The target is a DUF968 domain-containing protein from Rhodanobacter, possibly a single domain of it.
Target sequence: MKRSELKRRTPLKTHHALKGGGRLACNTTLKPSTKRMRPSRSTDTPTAEESERMLLVKRLGCLCCRRNAAMGMALPYSGPCEAHHLLSGGRRIGHDHTIGLCPWHHRGVPPTSMLERDAIARYGPSVATGSKPFHAMYGSDAELLATQNALLALDALQSRE
Starting binder, an 87-residue minibinder: MFRELFDAAYELMEVGNDPFQMQIARKILKRIVIYVASLPPEEREEARREIREYVKDESSSEEARRKFVEIIEEIEEELEEEIRRSQ

Predicted structure:
């Protein structure tokens, strides 16, 4: 039995530096480019790290479809999805504040021609068909982002194996 | 790392009550517990100490703390049963 992954078992004994509240969140207000230039919003070219994150976000699939599957509901699409940029104050927060949504849950585009009310009944609400019902079923933006980040973390663990 | 993985699981437990989200958090915590169990005794004790400190320091909600502890205890019980079965 080969356990080569264990050879680095604690190269980083969880560094003590940081207990301080890394839980906050998308809610943190950034100062507009006073200290550290932030590429302005999501209209800037993403960094390499942001680009890799968005590729994984798309590959991991739609969060709403994953929840639908767990609840025995139909899925409008399968496979890779789109990166939906979360908003704060009507503006995109950044390329690292993206979640994966299929064309239905993201843009209200059903997989076949159907009435909007039928698509909502079958696949759940889309963020494009009304944010209140969408968030009531699938959670707030903060909950969705936390779910996405957890899936990315879990994917990273599996990839190291 | 440990910290980043705990932050992801803890954030899910803090903001969400959905069973699907809790299942994701549980998967992350299980991987961590299994990893700690695989460490040499000295490193294992240090890792457990860091986990206990994280739970004390990061728990701004008694409910989130209880969920965290309950999930970890359930995972530890599962590992003990698995070890018993493999004897």
């Amino acid at each position: 039995m080969k356990r080569s992954e264990l050879k680095r078992r604690t190269p980083l004994k969880t560094h003590h530096a940081l207990k301080g509240g890394g839980r906050l969140a998308c809610n943190t207000t950034l100062k507009p480019s006073t200290k550290r230039m932030r590429p302005s919003r999501s209209t800037d070219t993403p960094t390499a790290e942001e680009s890799e994150r968005m590729l994984l976000v798309k590959r991991l699939g739609c969060l709403c479809c994953r929840r639908n599957a767990a609840m025995g509901m139909a899925l409008p699409y399968s496979g890779p999805c789109e990166a939906h940029h979360l908003l704060s104050g009507g503006r995109r927060i950044g390329h690292d504040h993206t979640i994966g949504l299929c064309p239905w849950h993201h843009r209200g585009v059903p997989p076949t021609s159907m009435l909007e009310r039928d698509a909502i009944a079958r696949y759940g609400p889309s963020v494009a068909t009304g944010s209140k019902p969408f968030h009531a079923m699938y959670g707030s933006d903060a909950e969705l982002l936390a779910t996405q980040n957890a899936l990315l973390a879990l994917d990273a663990l599996q990839s190291r194996e | 790392m440990f910290r980043e993985l705990f932050d992801a699981a803890y954030e899910l437990m803090e903001v969400g009550n959905d069973p699907f989200q809790m299942q994701i958090a549980r998967k992350i915590l299980k991987r961590i517990v299994i990893y700690v169990a695989s460490l040499p005794p000295e490193e294992r004790e240090e890792a457990r100490r860091e986990i206990r400190e994280y739970v004390k320091d990061e728990s701004s909600s008694e409910e989130a703390r209880r969920k965290f502890v309950e999930i970890i205890e359930e995972i530890e019980e599962e590992l003990e049963e698995e070890i018993r079965r493999s004897q």
All structures and all effects on binding described here were computed, judged by how a model rated each interface, and none was measured.

The first candidate carried E58->R, on the binder's third helix. E58 had no steady contact with the target, so the mutation swapped an acid for a base at a quiet position. Carrying E58->R, the complex was predicted to be about as stable as the current lead, which stayed unchanged. R58 found no steady partner either, although the modelled pose shifted. With no contact made or lost at this position, a flat result is unsurprising.

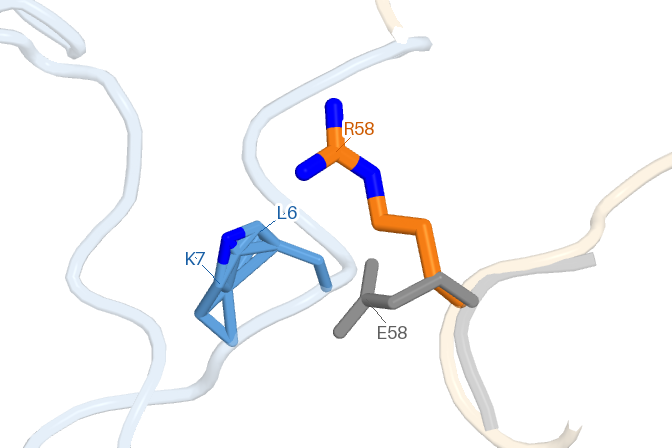
E58->R with the old side chain in gray, the new one in orange and target residues L6 and K7 in blue. In every panel, a dashed line is a polar contact in that particular model; some don't hold up in repeat predictions, and the text doesn't count them.

The next candidate combined R3->Q + D7->L + L12->Y + R31->V. R3 and D7, on the first helix, had no steady contacts. L12, on the same helix, packed against target A146, T147 and A150, while R31, on the second helix, lay against target L157. The quadruple variant looked like a far worse binder than the current lead in the prediction, and it was dropped. The model could not settle on a reliable placement, so there are no new contacts to interpret. One plausible strain is the bulkier, more polar tyrosine at a spot where leucine had met small target residues, but the four mutations were never separated.

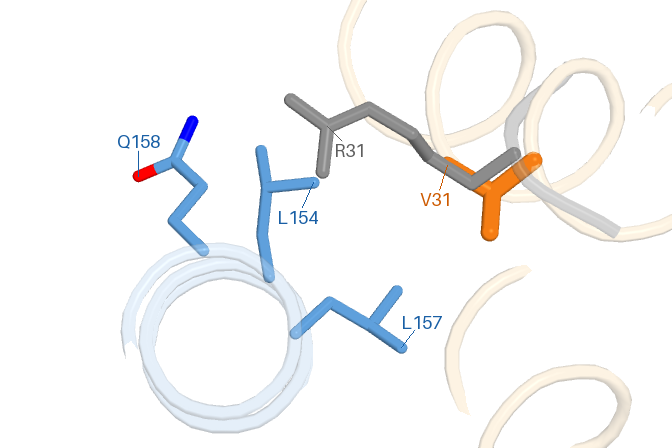
R31->V, one of the four mutations, near target residues L154, L157 and Q158.

Next came G16->L + Q21->W. G16, in the loop between the first two helices, only grazed target E143. Q21, at the start of the second helix, hydrogen-bonded to target T147. The binder bearing both mutations was predicted to underperform the current lead by a wide margin, so neither was kept. Again no trustworthy pose emerged. Tryptophan cannot replace glutamine's amide, and both new side chains are much larger, so crowding and a lost polar contact are reasonable suspects; the pair does not reveal which mattered more.

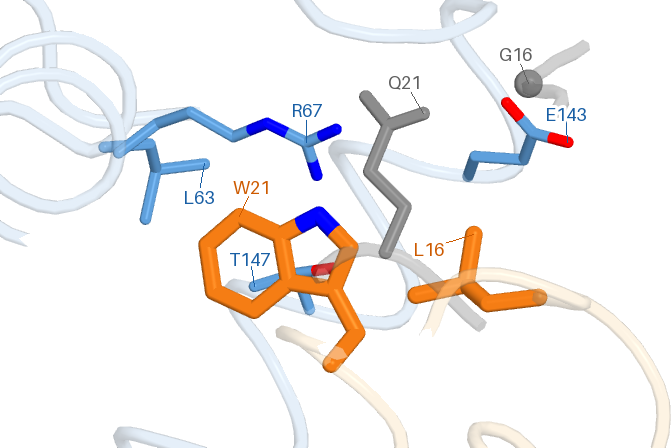
G16->L and Q21->W near target residues L63, R67, E143 and T147.

The following candidate paired E11->G + E53->D. E11, on the first helix, packed against target A146; E53, on the third, had no steady contact. Should E11->G + E53->D be made, recognition of the target was predicted to continue essentially unaltered, and the lead stood. G11 lost the contact with A146, and D53 gained nothing. The packing by E11 was probably not critical in this context, though the accompanying shift in pose clouds the reading.

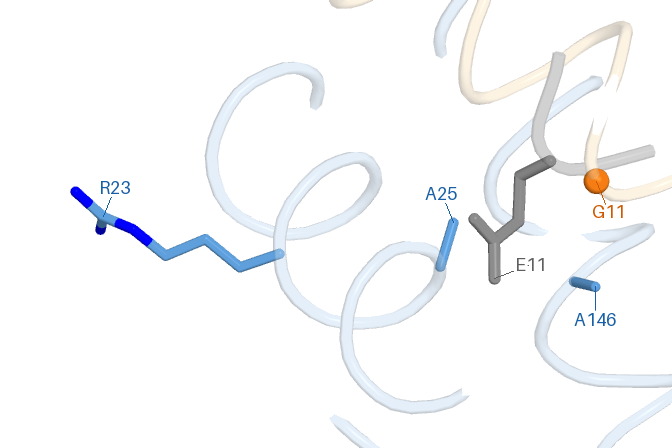
E11->G near target residues R23, A25 and A146.

F20->W was tested alone. F20, near the start of the second helix, packed against target R66 and R67. Introducing F20->W gave a predicted improvement in binding, and W20 was carried forward. The tryptophan kept both arginine contacts and added target A70 and T147, while E11 lost its packing on A146. The larger aromatic surface likely helped by covering more of the target.

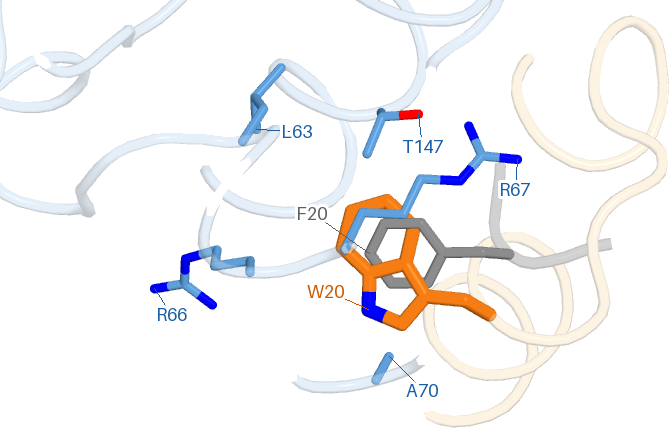
F20->W near target residues L63, R66, R67, A70 and T147.

With W20 in place, the next mutation was D18->E, in the loop just before the second helix. D18 packed against target R67 and formed a salt bridge with it. Carrying D18->E, the complex was predicted to be more stable than the current lead, and E18 was kept. The salt bridge remained, while Q21 gained a hydrogen bond and packing with target E143. Glutamate keeps the negative charge on a longer side chain, which may suit this arginine better.

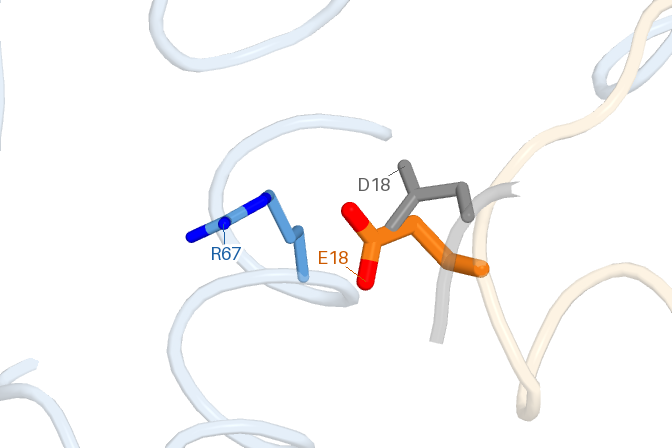
D18->E near target residue R67.

I24->Y followed, on the second helix. I24 packed against target A150 and L151. The I24->Y variant looked like neither a better nor a worse binder in the prediction, so I24 stayed. Y24 reached target T147, L151 and L154 but gave up A150. Elsewhere, L12 lost A150, W20 lost A70, and Q21 lost its hydrogen bond to E143. The new aromatic contacts were probably offset by these losses.

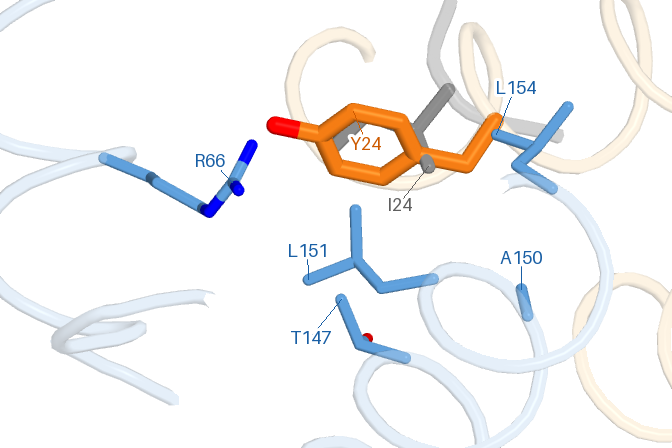
I24->Y near target residues R66, T147, A150, L151 and L154.

The next candidate returned to the loop with E18->L, replacing the acid whose salt bridge held target R67. The binder bearing E18->L was predicted to underperform the current lead badly, and E18 was retained. L18 still packed against R67, and R31 gained a contact with target E161, but Q21 lost its packing on E143. Because this was a single mutation, the loss can be assigned to it: leucine has no charge with which to pair the arginine.

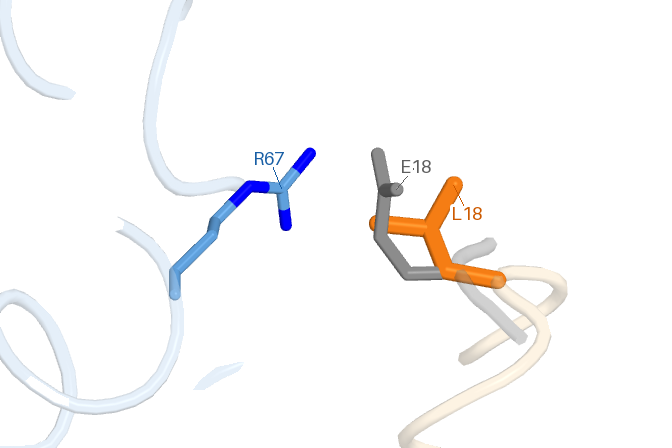
E18->L near target residue R67.

Then came I34->R + Y35->H, neighbors late in the second helix, neither with a steady target contact. Should I34->R + Y35->H be made, recognition of the target was predicted to improve, and both mutations joined the lead. Yet R34 and H35 made no steady contacts themselves. The pose shifted, but the contacts do not explain the gain, and it cannot be divided between the two.

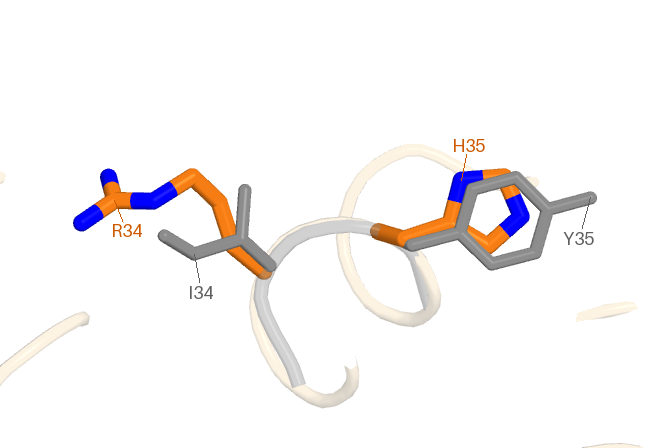
I34->R and Y35->H, with no target residue close enough to be drawn.

S59->K was next, in the loop between the third and fourth helices, where S59 had no steady contact. Introducing S59->K gave no predicted shift in binding, so the serine stayed. K59 found no steady partner, and R31 lost a hydrogen bond to the backbone of target L157. That loss evidently carried little weight in the overall prediction.

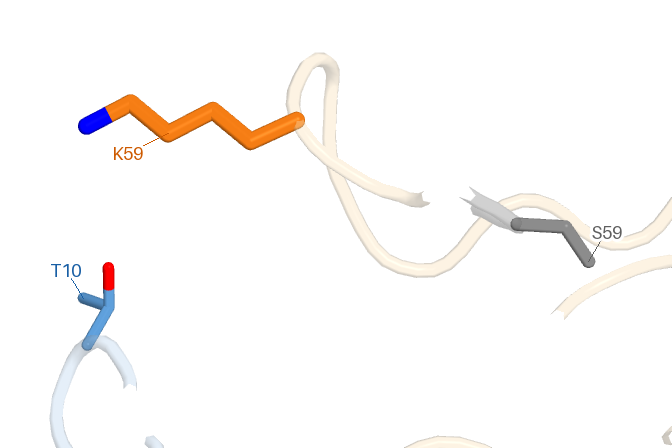
S59->K near target residue T10.

The next candidate joined I24->S + E63->M. I24 still packed against target A150 and L151; E63, on the fourth helix, had no steady contact. Carrying both mutations, the complex was predicted to be far less stable than the current lead, and they were rejected. No dependable pose was produced. Serine is small and polar, a poor substitute for isoleucine against a greasy patch, which makes I24->S the likelier culprit, although E63->M was not tested separately.

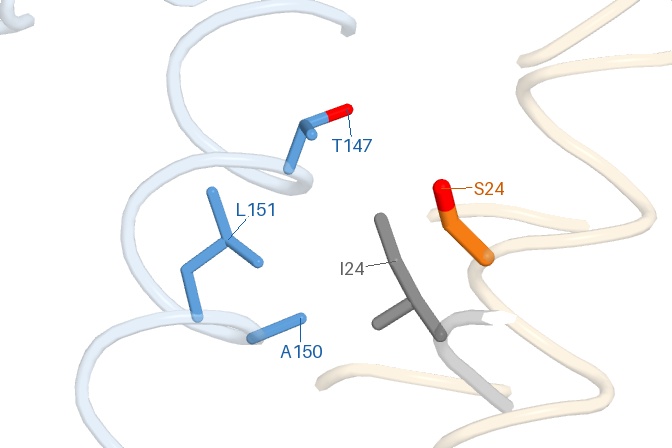
I24->S near target residues T147, A150 and L151.

D57->L, near the end of the third helix, replaced an acid with no steady contact. The D57->L variant looked like neither a better nor a worse binder in the prediction, and D57 stayed. L57 only grazed target T10, while R31 gained packing and a salt bridge with target E161. The new leucine contact was probably too slight to matter, and the gain at R31 did not lift the overall result.

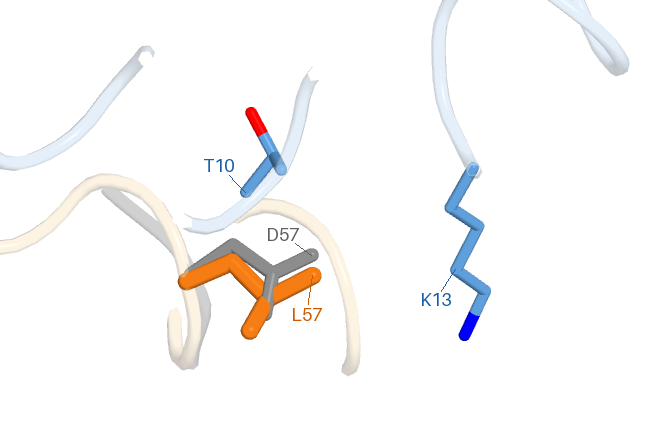
D57->L near target residues T10 and K13.

N17->Q + E58->D came next. N17, in the first loop, packed against target E143 and hydrogen-bonded to it through both its backbone and its side chain; E58 had no steady contact. The binder bearing both mutations was predicted to perform like the current lead, which was left as it was. Q17 kept the packing and the backbone bond but lost the side-chain bond. R31 exchanged its bond to the L157 backbone for a salt bridge with E161. These changes may have balanced out.

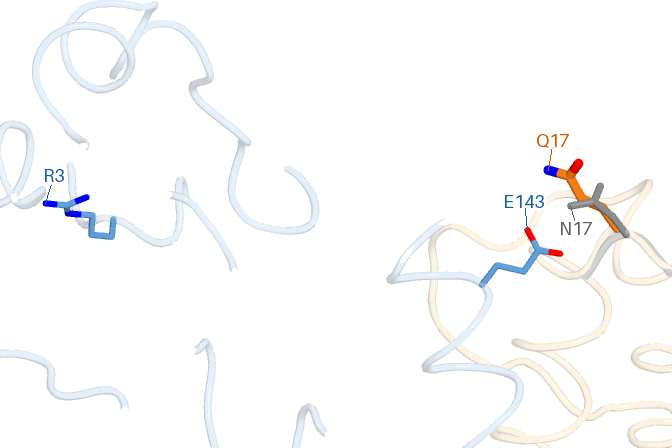
N17->Q near target residues R3 and E143.

K67->R, on the fourth helix, exchanged one positive residue for another where K67 had no steady contact. Should K67->R be made, recognition of the target was predicted to continue unaltered, so K67 remained. R67 of the binder made no steady contact, while E11 lost A146 and N17 lost its packing on E143. Retaining the same charge at an unengaged position fits the flat result.

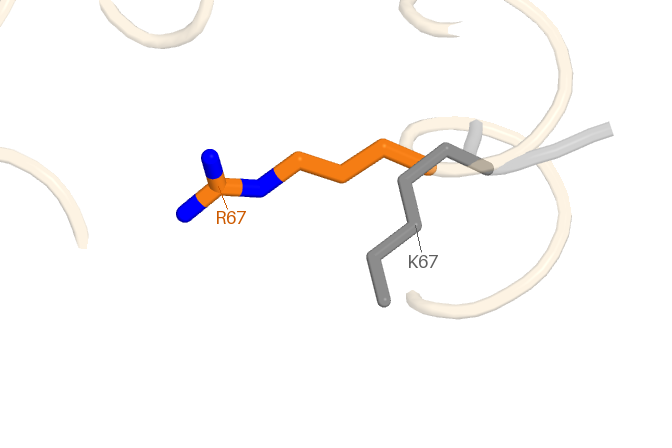
K67->R, with no target residue close enough to be drawn.

The next candidate combined A8->T + N17->S + I24->V + R31->A. A8, on the first helix, grazed target N149, A150 and A153. N17 held E143 as before, I24 packed against A150 and L151, and R31 packed against L157 and Q158 and bonded to the L157 backbone. Introducing all four gave a predicted improvement in binding, and all were carried forward. T8 packed on N149 and A150; S17 kept both hydrogen bonds to E143; V24 kept both of its contacts; A31 kept only L157. Elsewhere, K67 gained a salt bridge with target E5 and V15 packed on E143, while L5 lost A153. The added charge pairing may have contributed, but no single mutation can claim the gain.

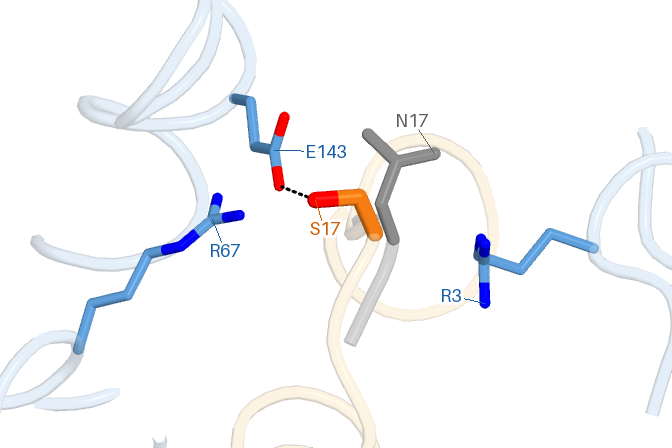
N17->S near target residues R3, R67 and E143.

L5->R + E11->A + E43->R + A47->V followed. L5 packed against target L157, and E11 against target L12 and A146; E43 and A47, on the third helix, had no steady contacts. Carrying these four, the complex was predicted to be far less stable than the current lead, and none was kept. R5 still touched L157, but A11 only grazed A146. D7 lost target L12, Y10 lost target R8, and E58 lost a salt bridge with R8. Placing a charge against greasy L157 may have hurt, though the mutations were not isolated.

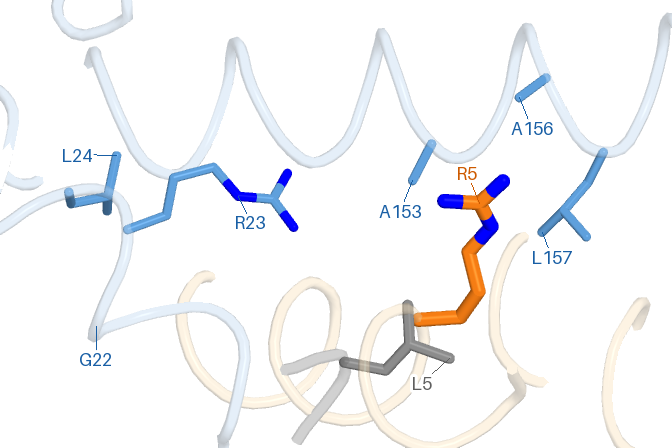
L5->R near target residues G22, R23, L24, A153, A156 and L157.

S61->N was tried alone in the loop before the fourth helix, where S61 had no steady contact. The S61->N variant looked like a worse binder than the current lead in the prediction, and S61 stayed. N61 touched nothing steadily, but D7 lost its salt bridge with target R8 and its packing on L12, and E58 lost a backbone bond to target R9. The harm was therefore probably indirect, through the shifted pose.

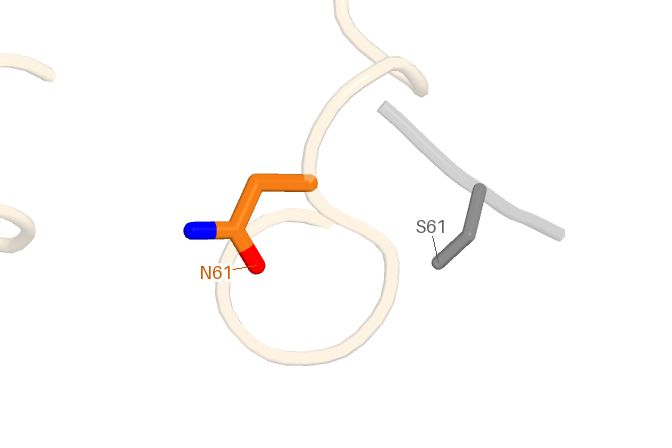
S61->N, with no target residue close enough to be drawn.

Another candidate carried E4->Q + L5->F + V24->I + E63->R. E4 packed on target L18, L5 on L157, and V24 on A150 and L151, while E63 sat near target E5, a like charge. The binder bearing these four was predicted to underperform the current lead, and they were set aside. F5 gained A153 and A156 and I24 kept its contacts, but Q4 lost L18, D7 lost its salt bridge with R8, and Y10 lost target L6. Removing the like charge at position 63 did not rescue the combination; the lost charge pairing may be part of the reason.

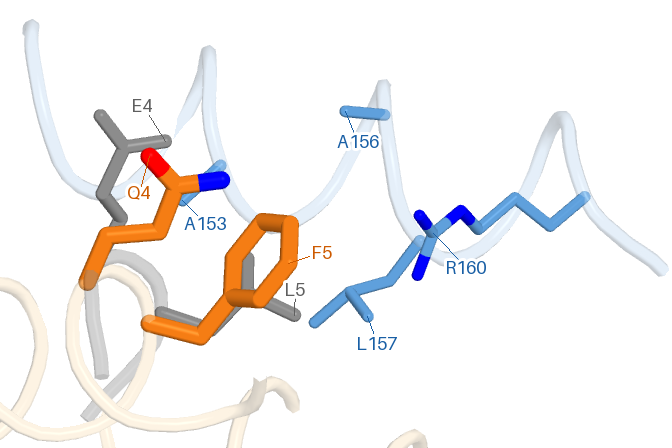
E4->Q and L5->F near target residues A153, A156, L157 and R160.

The best design overall was therefore the lead carrying D18->E, F20->W, I34->R, Y35->H, A8->T, N17->S, I24->V and R31->A, predicted to bind far better than the starting binder.
Final binder: MFRELFDTAYELMEVGSEPWQMQVARKILKAIVRHVASLPPEEREEARREIREYVKDESSSEEARRKFVEIIEEIEEELEEEIRRSQ

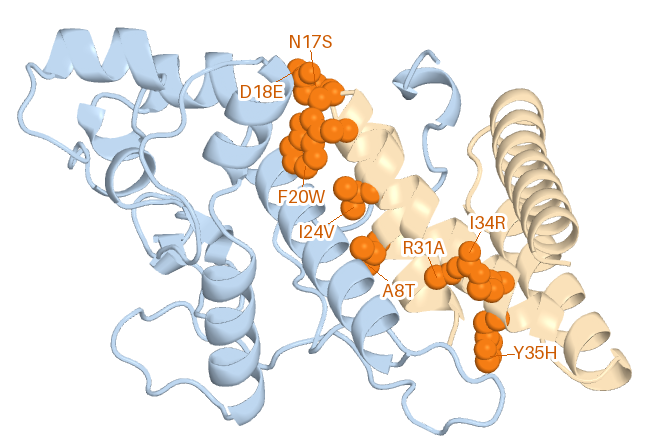
The whole final complex, with the target in pale blue, the binder in pale orange and the side chains that differ from the start as orange spheres.

For this target, the predictions favor a binder that pairs charge with charge at the rim and lays modest greasy side chains along the helix running from A146 to L157. The clearest lessons come from single mutations. Position 18 wants an acid facing target R67, with glutamate favored over aspartate and leucine strongly disfavored. Position 20 wants a broad aromatic, with tryptophan favored over phenylalanine beside R66 and R67.

Other lessons are less certain because mutations came together. At position 24, valine and isoleucine both fit against A150 and L151, tyrosine brought no gain, and serine appeared only in a failed pair. L5 and L12 are best left as leucines against the same helix, since their replacements appeared only in losing combinations. Position 17 favors a small polar residue that bonds to E143, and position 31 tolerates alanine against L157. D7 and E58 pair with target R8, and K67 with target E5, so those charges are worth keeping in the final context, even though changes at 58 and 67 looked neutral earlier. Finally, avoid assuming that residues without contacts are free to change: S61->N alone was predicted to weaken binding.